# A nanobody against a lumazine-binding protein

The target is a lumazine-binding protein from Pseudomonadota, and the sequence shown may be only one domain of it.

Target sequence: MTQTQAVTALIDDYFNLAYEPKSRDFDTIFHPSCLIQWVDEGQLRTLSSQEYAALINGRQSPRSTGAPRDEAILSMAHVSDGLSTATVRVRIGNKLFNDHFVMHKIEGSWLIATKASAVVRTFD

Starting nanobody (VHH): QVQLVESGGGLVQAGGSLRLSCAASGFTVEDYLVAWYRQAPGKEREWVAAIYSTDGSTKYADSVKGRFTISRDNAKNTVYLQMNSLKPEDTAVYYCYVYIKKAYWGQGTQVTVSA

This is the structural model for those sequences.
């Protein structure tokens, strides 16, 4: 499996997790030390991996509400044999996000170690 | 085992106040995001408030901002929701929530706000 294939598979697992959290094991996608960041009301919010898991598992999932899917990999770069980055588009409910990922290969498995997110569109 | 037990619900007239308690066991409330959700009849469960472990900050849904306050007492391992200026639209079953490898919900406590 090429690095592009492995990183793409990880991102696809994330898209499925975001659409329906019960469809994937969060710990196979996000490293326990992962930080999740976005700007909310002019301030940087930072969540731990555990807090992010709590948020996505506590909300109504996009699947449960019948929300449309809109997902794409917008860019990908391989920084080294064990480090890749990507920017993706993902729709969650009525919001469209651009997410930027830092992904590491750790003990043979690729995991997300940073997620930075911005809302790029809100639907009515 | 992880358990959450809500209490403090009841019937109150509009403009009144209630304090809900969520007594936790099997984990330390300070170490996890703890949240309150509510579910009104015929509606989906909705998030109300959260207290975060990372920085101790609090966050509220727009519908309750300025009226509700989430807090915790780490010595009692308990999270509170102080509800002031209650409105009939606040009528719901209120649930305490934590996620520790899976979701845990309390049994819920009914809050009824009469006009």
């Amino acid at each position: 499996m090429t690095q592009t294939q492995a990183v793409t598979a990880l991102i696809d697992d994330y898209f499925n997790l975001a659409y329906e959290p019960k469809s994937r094991d969060f710990d196979t996608i996000f490293h326990p030390s992962c930080l999740i960041q976005w700007v909310d009301e002019g301030q940087l919010r930072t969540l731990s991996s555990q807090e992010y898991a709590a948020l996505i598992n506590g909300r109504q999932s996009p699947r449960s509400t019948g929300a449309p899917r809109d997902e794409a990999i917008l860019s990908m770069a391989h920084v080294s044999d064990g480090l890749s980055t990507a920017t993706v588009r993902v729709r969650i409910g009525n919001k469209l996000f651009n997410d930027h990922f830092v992904m590491h290969k750790i003990e043979g498995s690729w995991l997300i170690a940073t997620k930075a997110s911005a809302v790029v569109r809100t639907f009515d | 085992q992880v358990q959450l037990v809500e209490s403090g619900g009841g019937l109150v007239q509009a403009g009144g106040s209630l304090r809900l308690s969520c007594a936790a066991s099997g984990f330390t409330v300070e170490d996890y995001l703890v949240a309150w959700y509510r579910q009104a009849p015929g509606k989906e469960r909705e998030w109300v408030a959260a207290i975060y472990s990372t920085d101790g900050s609090t966050k509220y849904a727009d519908s309750v901002k300025g009226r509700f306050t989430i807090s915790r007492d780490n010595a009692k391992n308990t999270v509170y929701l102080q509800m002031n200026s209650l409105k009939p639209e606040d009528t719901a079953v209120y649930y305490c929530y934590v996620y520790i490898k899976k979701a845990y919900w309390g049994q819920g406590t009914q809050v009824t706000v009469s006009a």

The site on the target combines strand residues D40 and L44 to S48, helical residues between Q50 and G58, and loop residues E41, R59 and Q60. Numbering is sequential along each chain and follows no antibody scheme. All structures and outcomes here come from computation, and none is measured by experiment.

Each design applies swaps to the baseline, the best binder so far, and is compared with it.

## 1. Y52W

When you put Y52W into the binder, predicted affinity for the target falls. The original tyrosine, in CDR2, rests against target L47 and E51. Tryptophan keeps the aromatic character but may be too large for this space. That is only an inference, because the variant has no reliably modelled pose.

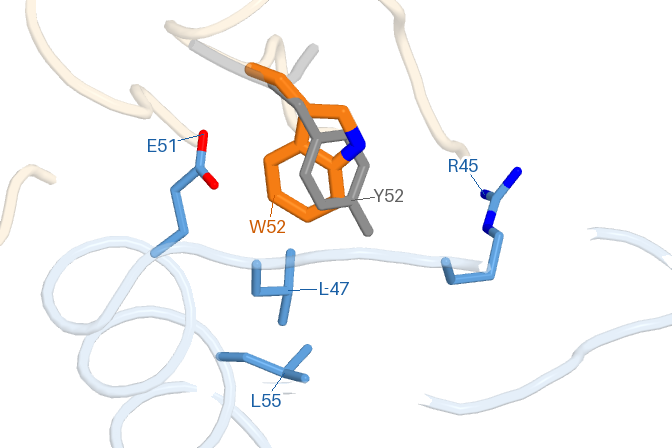
Close-up of Y52W near target R45, L47, E51 and L55, with the old side chain gray, the new one orange and target residues blue. Only one of the repeated predictions is pictured each time, with dashes for its possible hydrogen bonds; the text follows the consensus of the predictions, so the two can differ.

## 2. Y52F/Y97N

The modelled interface after Y52F/Y97N is plausibly less stable. Binder Y52 loses only its hydroxyl, whereas Y97 in CDR3 loses a ring that lies on target A54 and G58 and positions hydrogen bonding to their backbone. Asparagine may be too short to substitute, but the pose is uncertain and neither swap can be blamed alone.

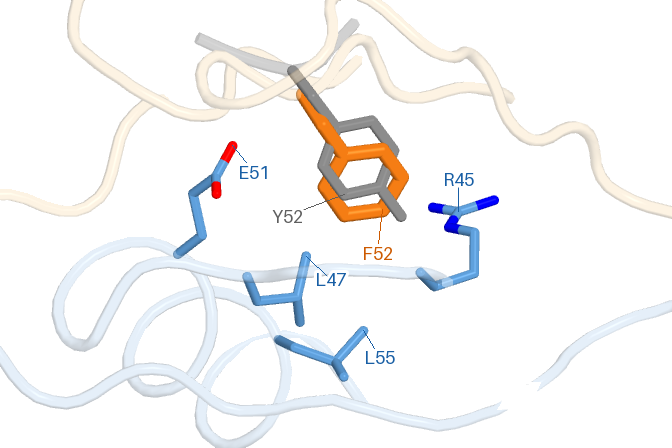
Close-up of Y52F with target R45, L47, E51 and L55.

## 3. Y99Q

Put simply, Y99Q is predicted to make this binder stick to the target less tightly. Y99, in CDR3, covers target A53, A54 and N57 on the helix. Small alanines leave a shallow surface that suits a flat ring, and flexible, polar glutamine probably covers it poorly. No dependable pose is available to check this.

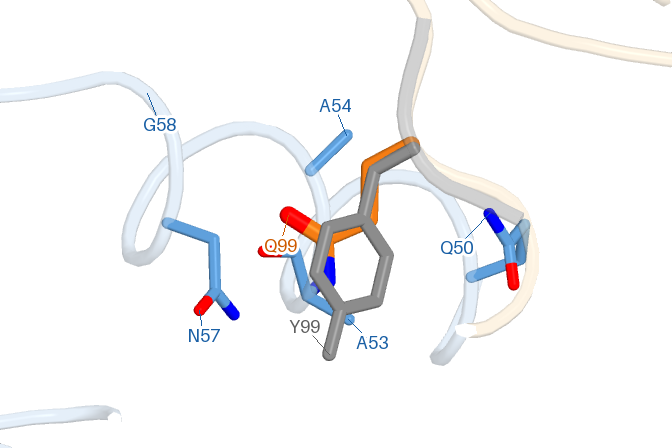
Close-up of Y99Q, laid onto the earlier design's pose, with target Q50, A53, A54, N57 and G58.

## 4. L33F

Following L33F, computed binding to the target is reduced. L33, in CDR1, nestles against target E51, A54 and L55. Phenylalanine is also hydrophobic but is bulkier and more rigid, so shape may be the problem, although the variant's placement remains unresolved.

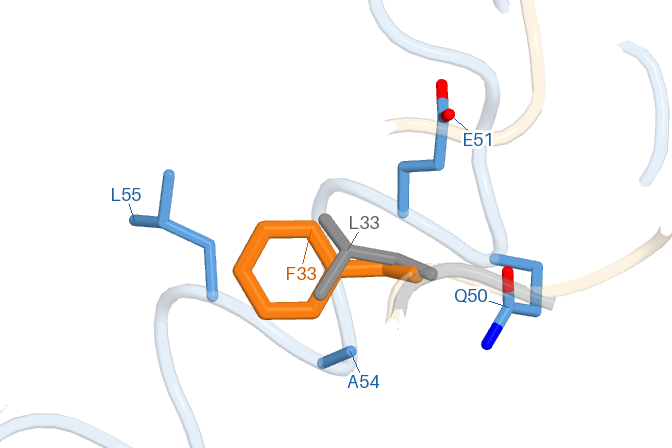
Close-up of L33F with target Q50, E51, A54 and L55.

## 5. I100R

Should I100R be adopted, the target is expected to be held more weakly. I100, in CDR3, makes no lasting contact with the target, and the arginine variant cannot be placed with confidence. The contacts therefore offer no explanation.

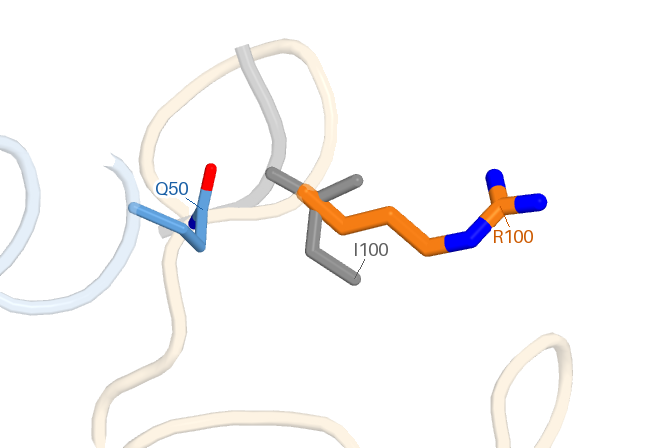
Close-up of I100R, laid onto the earlier design's pose, with target Q50.

## 6. Y99I

Should Y99I be made, recognition of the target is predicted to deteriorate. The ring over target A53, A54 and N57 is removed again, and again no trustworthy pose emerges. Since both polar glutamine and nonpolar isoleucine fall short, the helix seems to call for a broad aromatic face.

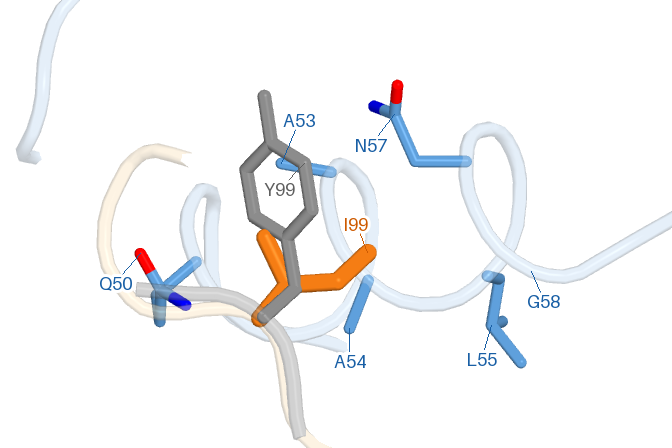
Close-up of Y99I, laid onto the earlier design's pose, with target Q50, A53, A54, L55, N57 and G58.

## 7. T54Y/Y97S

When you put T54Y/Y97S into the binder, its computed affinity drops. Binder T54, in CDR2, hydrogen-bonds to target E51 through both backbone and side chain, a close arrangement that tyrosine is unlikely to reproduce. Serine at binder position 97 also gives up the ring over target A54 and G58. Either change could be responsible, and the pose is too doubtful to tell. The starting nanobody is still the baseline.

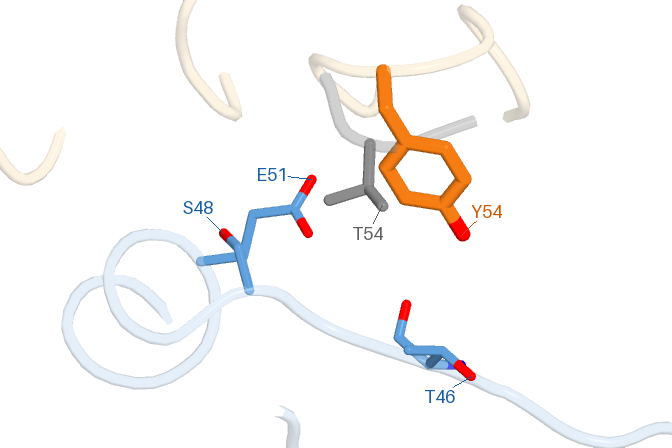
Close-up of T54Y, laid onto the earlier design's pose, with target T46, S48 and E51.

## 8. E30R

The modelled interface after E30R is plausibly more stable. Neither glutamate nor arginine at this CDR1 position touches the target consistently, so direct contacts do not explain the gain. Reversing the charge might ease long-range repulsion from acidic target residues such as E51, but that is conjecture. E30R joins the baseline.

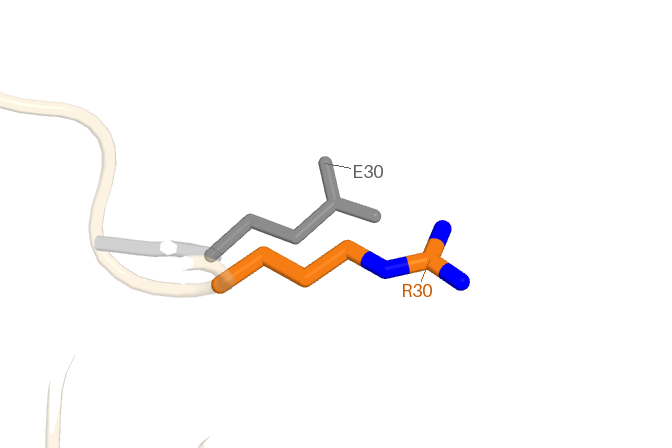
Close-up of E30R, with no target residue near enough to be drawn.

## 9. Y52F/Y99W

Put simply, Y52F/Y99W is expected to make this binder grip the target more tightly. Binder F52 lies against target R45, L47 and E51, just as tyrosine does in the baseline, so the hydroxyl appears dispensable. W99 keeps the packing on target A53, A54 and N57 with a wider ring, although a hydrogen bond from its backbone to target Q50 disappears. Elsewhere, the backbone of binder T58 gains a hydrogen bond to target R45.

Broader coverage of the helix would fit the earlier results at position 99, but neither swap is tested alone, so the credit belongs to the pair. Both enter the baseline.

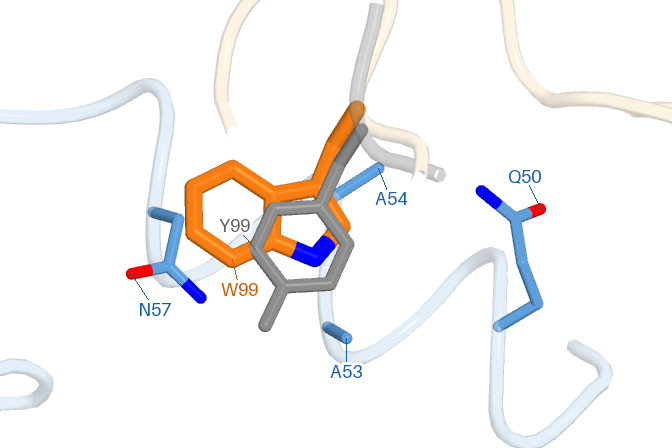
Close-up of Y99W with target Q50, A53, A54 and N57.

## 10. F52R/S57D

Following F52R/S57D, predicted binding is sharply reduced. In CDR2, D57 turns serine's hydrogen bond with target R45 into a salt bridge. R52 still touches target L47 and E51 and adds a hydrogen bond to the backbone of target T46, but it brings a positive charge close to target R45. Binder T58 also loses its bond to that arginine. Repulsion and the missing ring may outweigh the new polar contacts, though this design cannot separate the two swaps.

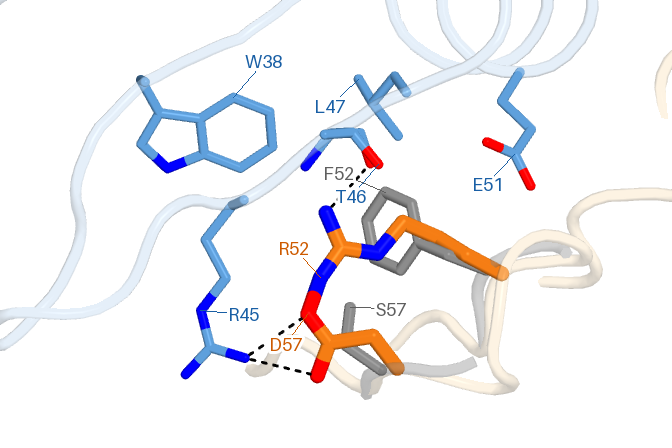
Close-up of F52R/S57D with target W38, R45, T46, L47 and E51.

## 11. F52L

Should F52L be adopted, the binder is predicted to hold the target more weakly. Leucine keeps contact with target L47 and E51 but no longer reaches R45, and the bond from binder T58 to that arginine is lost. An aromatic face can pair favorably with arginine, which leucine cannot match. Together with the tryptophan result, this suggests that position 52 suits a single six-membered ring.

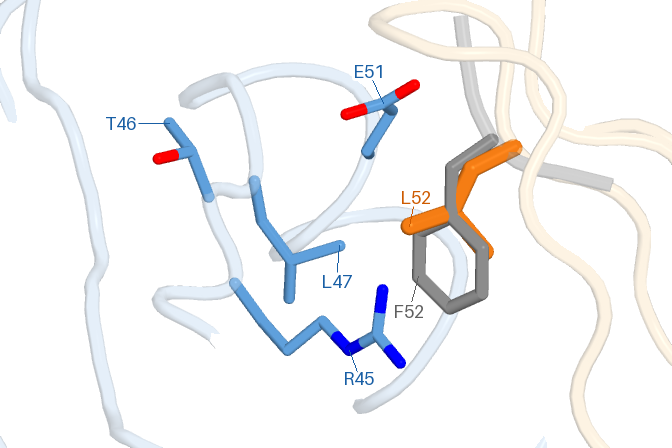
Close-up of F52L with target R45, T46, L47 and E51.

## 12. Y97F

Should Y97F be made, modelled recognition of the target deteriorates. The ring stays on target A54 and G58, but without the hydroxyl it cannot hydrogen-bond to their backbone. Binder K101 gains a salt bridge with target D27, while binder T58 loses its bond to target R45. This single swap suggests that the hydroxyl matters at position 97, consistent with the setbacks of the designs carrying asparagine or serine there.

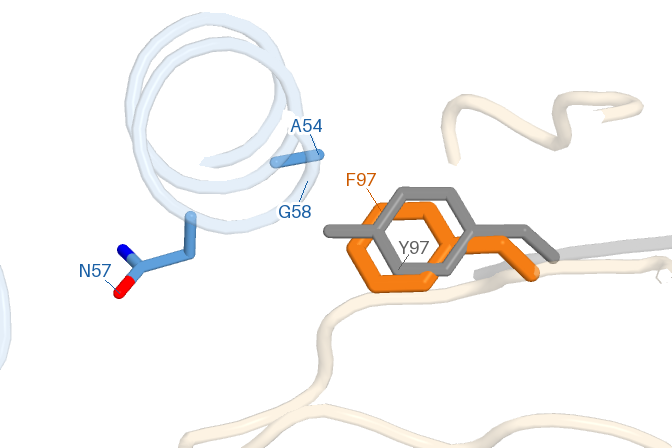
Close-up of Y97F with target A54, N57 and G58.

## 13. F52R

When you put F52R into the binder by itself, predicted affinity falls steeply. The ring against target R45, L47 and E51 is gone, and no convincing pose remains. The arginine is thus enough to cause a large loss without S57D, probably because it sets a like charge beside target R45 in a partly nonpolar patch.

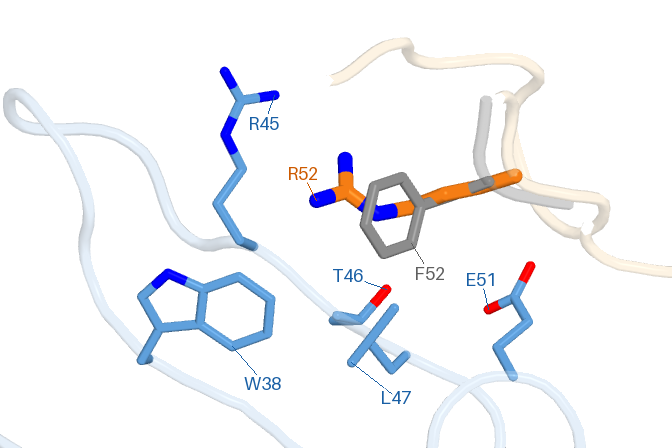
Close-up of F52R with target W38, R45, T46, L47 and E51.

## 14. D55Q

The computed interface after D55Q is plausibly less stable. Binder D55, in CDR2, hydrogen-bonds to the backbone of target T46, whereas glutamine finds no persistent partner. The short, charged aspartate probably meets the target's strand with a geometry that the longer, neutral amide misses.

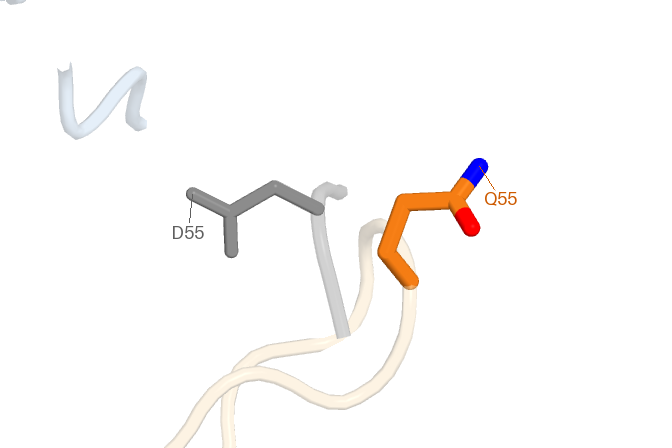
Close-up of D55Q, with the old binder laid onto the new pose and no target residue near enough to be drawn.

## 15. G56N

Put simply, G56N makes this binder stick more tightly in the prediction. Neither residue at this CDR2 position engages the target steadily, so the contacts leave the result unexplained. Asparagine tolerates many of the turn conformations open to glycine while being less flexible, and it may steady the loop. G56N is carried into the baseline.

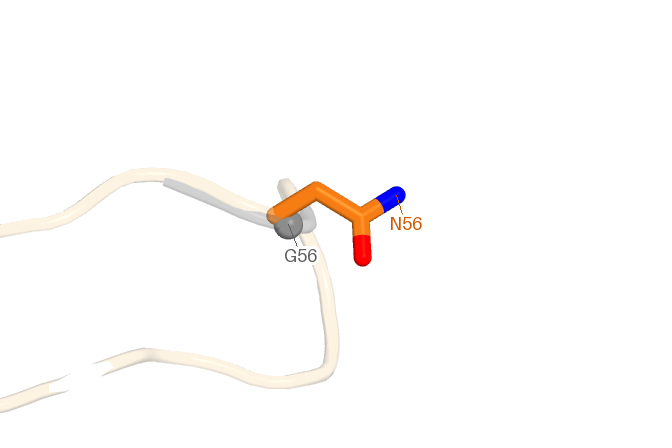
Close-up of G56N, with no target residue near enough to be drawn.

## 16. S53R/T58W

Following S53R/T58W, expected binding is greatly reduced. Both swaps lie in CDR2. R53 keeps the backbone hydrogen bond to target E51 but loses the one made by serine's side chain, and no salt bridge replaces it. W58 presses on target R45, which threonine only grazes. Meanwhile, binder F52 loses contact with target R45 and binder D55 stops packing on target T46, although binder K59 is relieved of its closeness to the positive R45. The two bulky residues may dislodge the loop, but their separate effects are unknown.

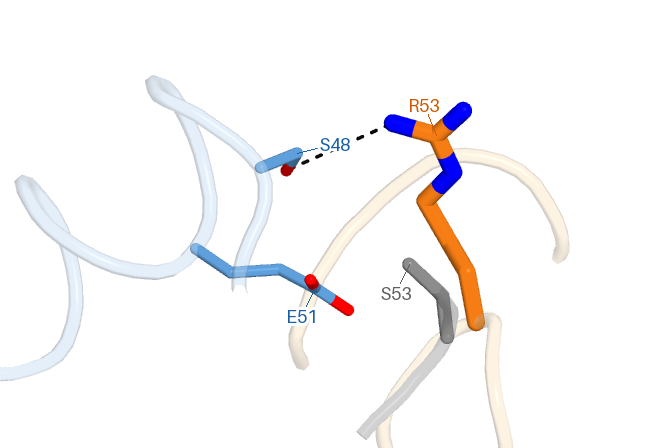
Close-up of S53R with target S48 and E51.

## The resulting binder

The best design overall is design 15, which carries E30R/Y52F/G56N/Y99W. It is predicted to bind far better than the starting nanobody, and its modelled interface is moderately confident.

Final sequence: QVQLVESGGGLVQAGGSLRLSCAASGFTVRDYLVAWYRQAPGKEREWVAAIFSTDNSTKYADSVKGRFTISRDNAKNTVYLQMNSLKPEDTAVYYCYVWIKKAYWGQGTQVTVSA

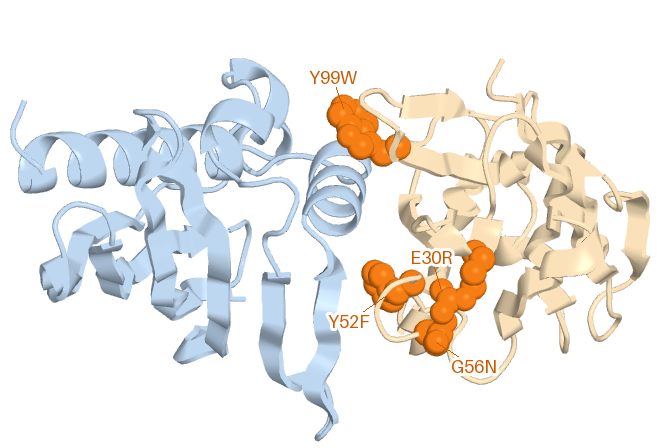
The whole final complex, with the target pale blue, the binder pale orange and the side chains that differ from the start as orange spheres.

## What this target wants

On the target's helix, the predictions favor aromatic coverage: binder W99 over A53, A54 and N57, and binder Y97 with its hydroxyl available to the backbone of A54 and G58. At binder position 33, leucine is preferred to phenylalanine. Binder framework residues complete the modelled interface, with Y37 bonding to target G58, E44 to target Q60 and K65 to target E41, though none is varied here.

Along the strand and the start of the helix, the predictions favor a phenylalanine-sized ring at binder position 52, against target R45 and L47, with short polar residues around it. Binder S53 and T54 hydrogen-bond to target E51, binder D55 to the backbone of target T46, and binder S57 to target R45, while binder K59 pairs with target D40. Binder R30 and N56 are also favored, despite making no steady contact.

The computed results argue most strongly against arginine at binder position 52 and against enlarging positions 53 and 58 together. They also discourage removing the ring at 99, the hydroxyl at 97 or the aspartate at 55, and placing arginine at 100.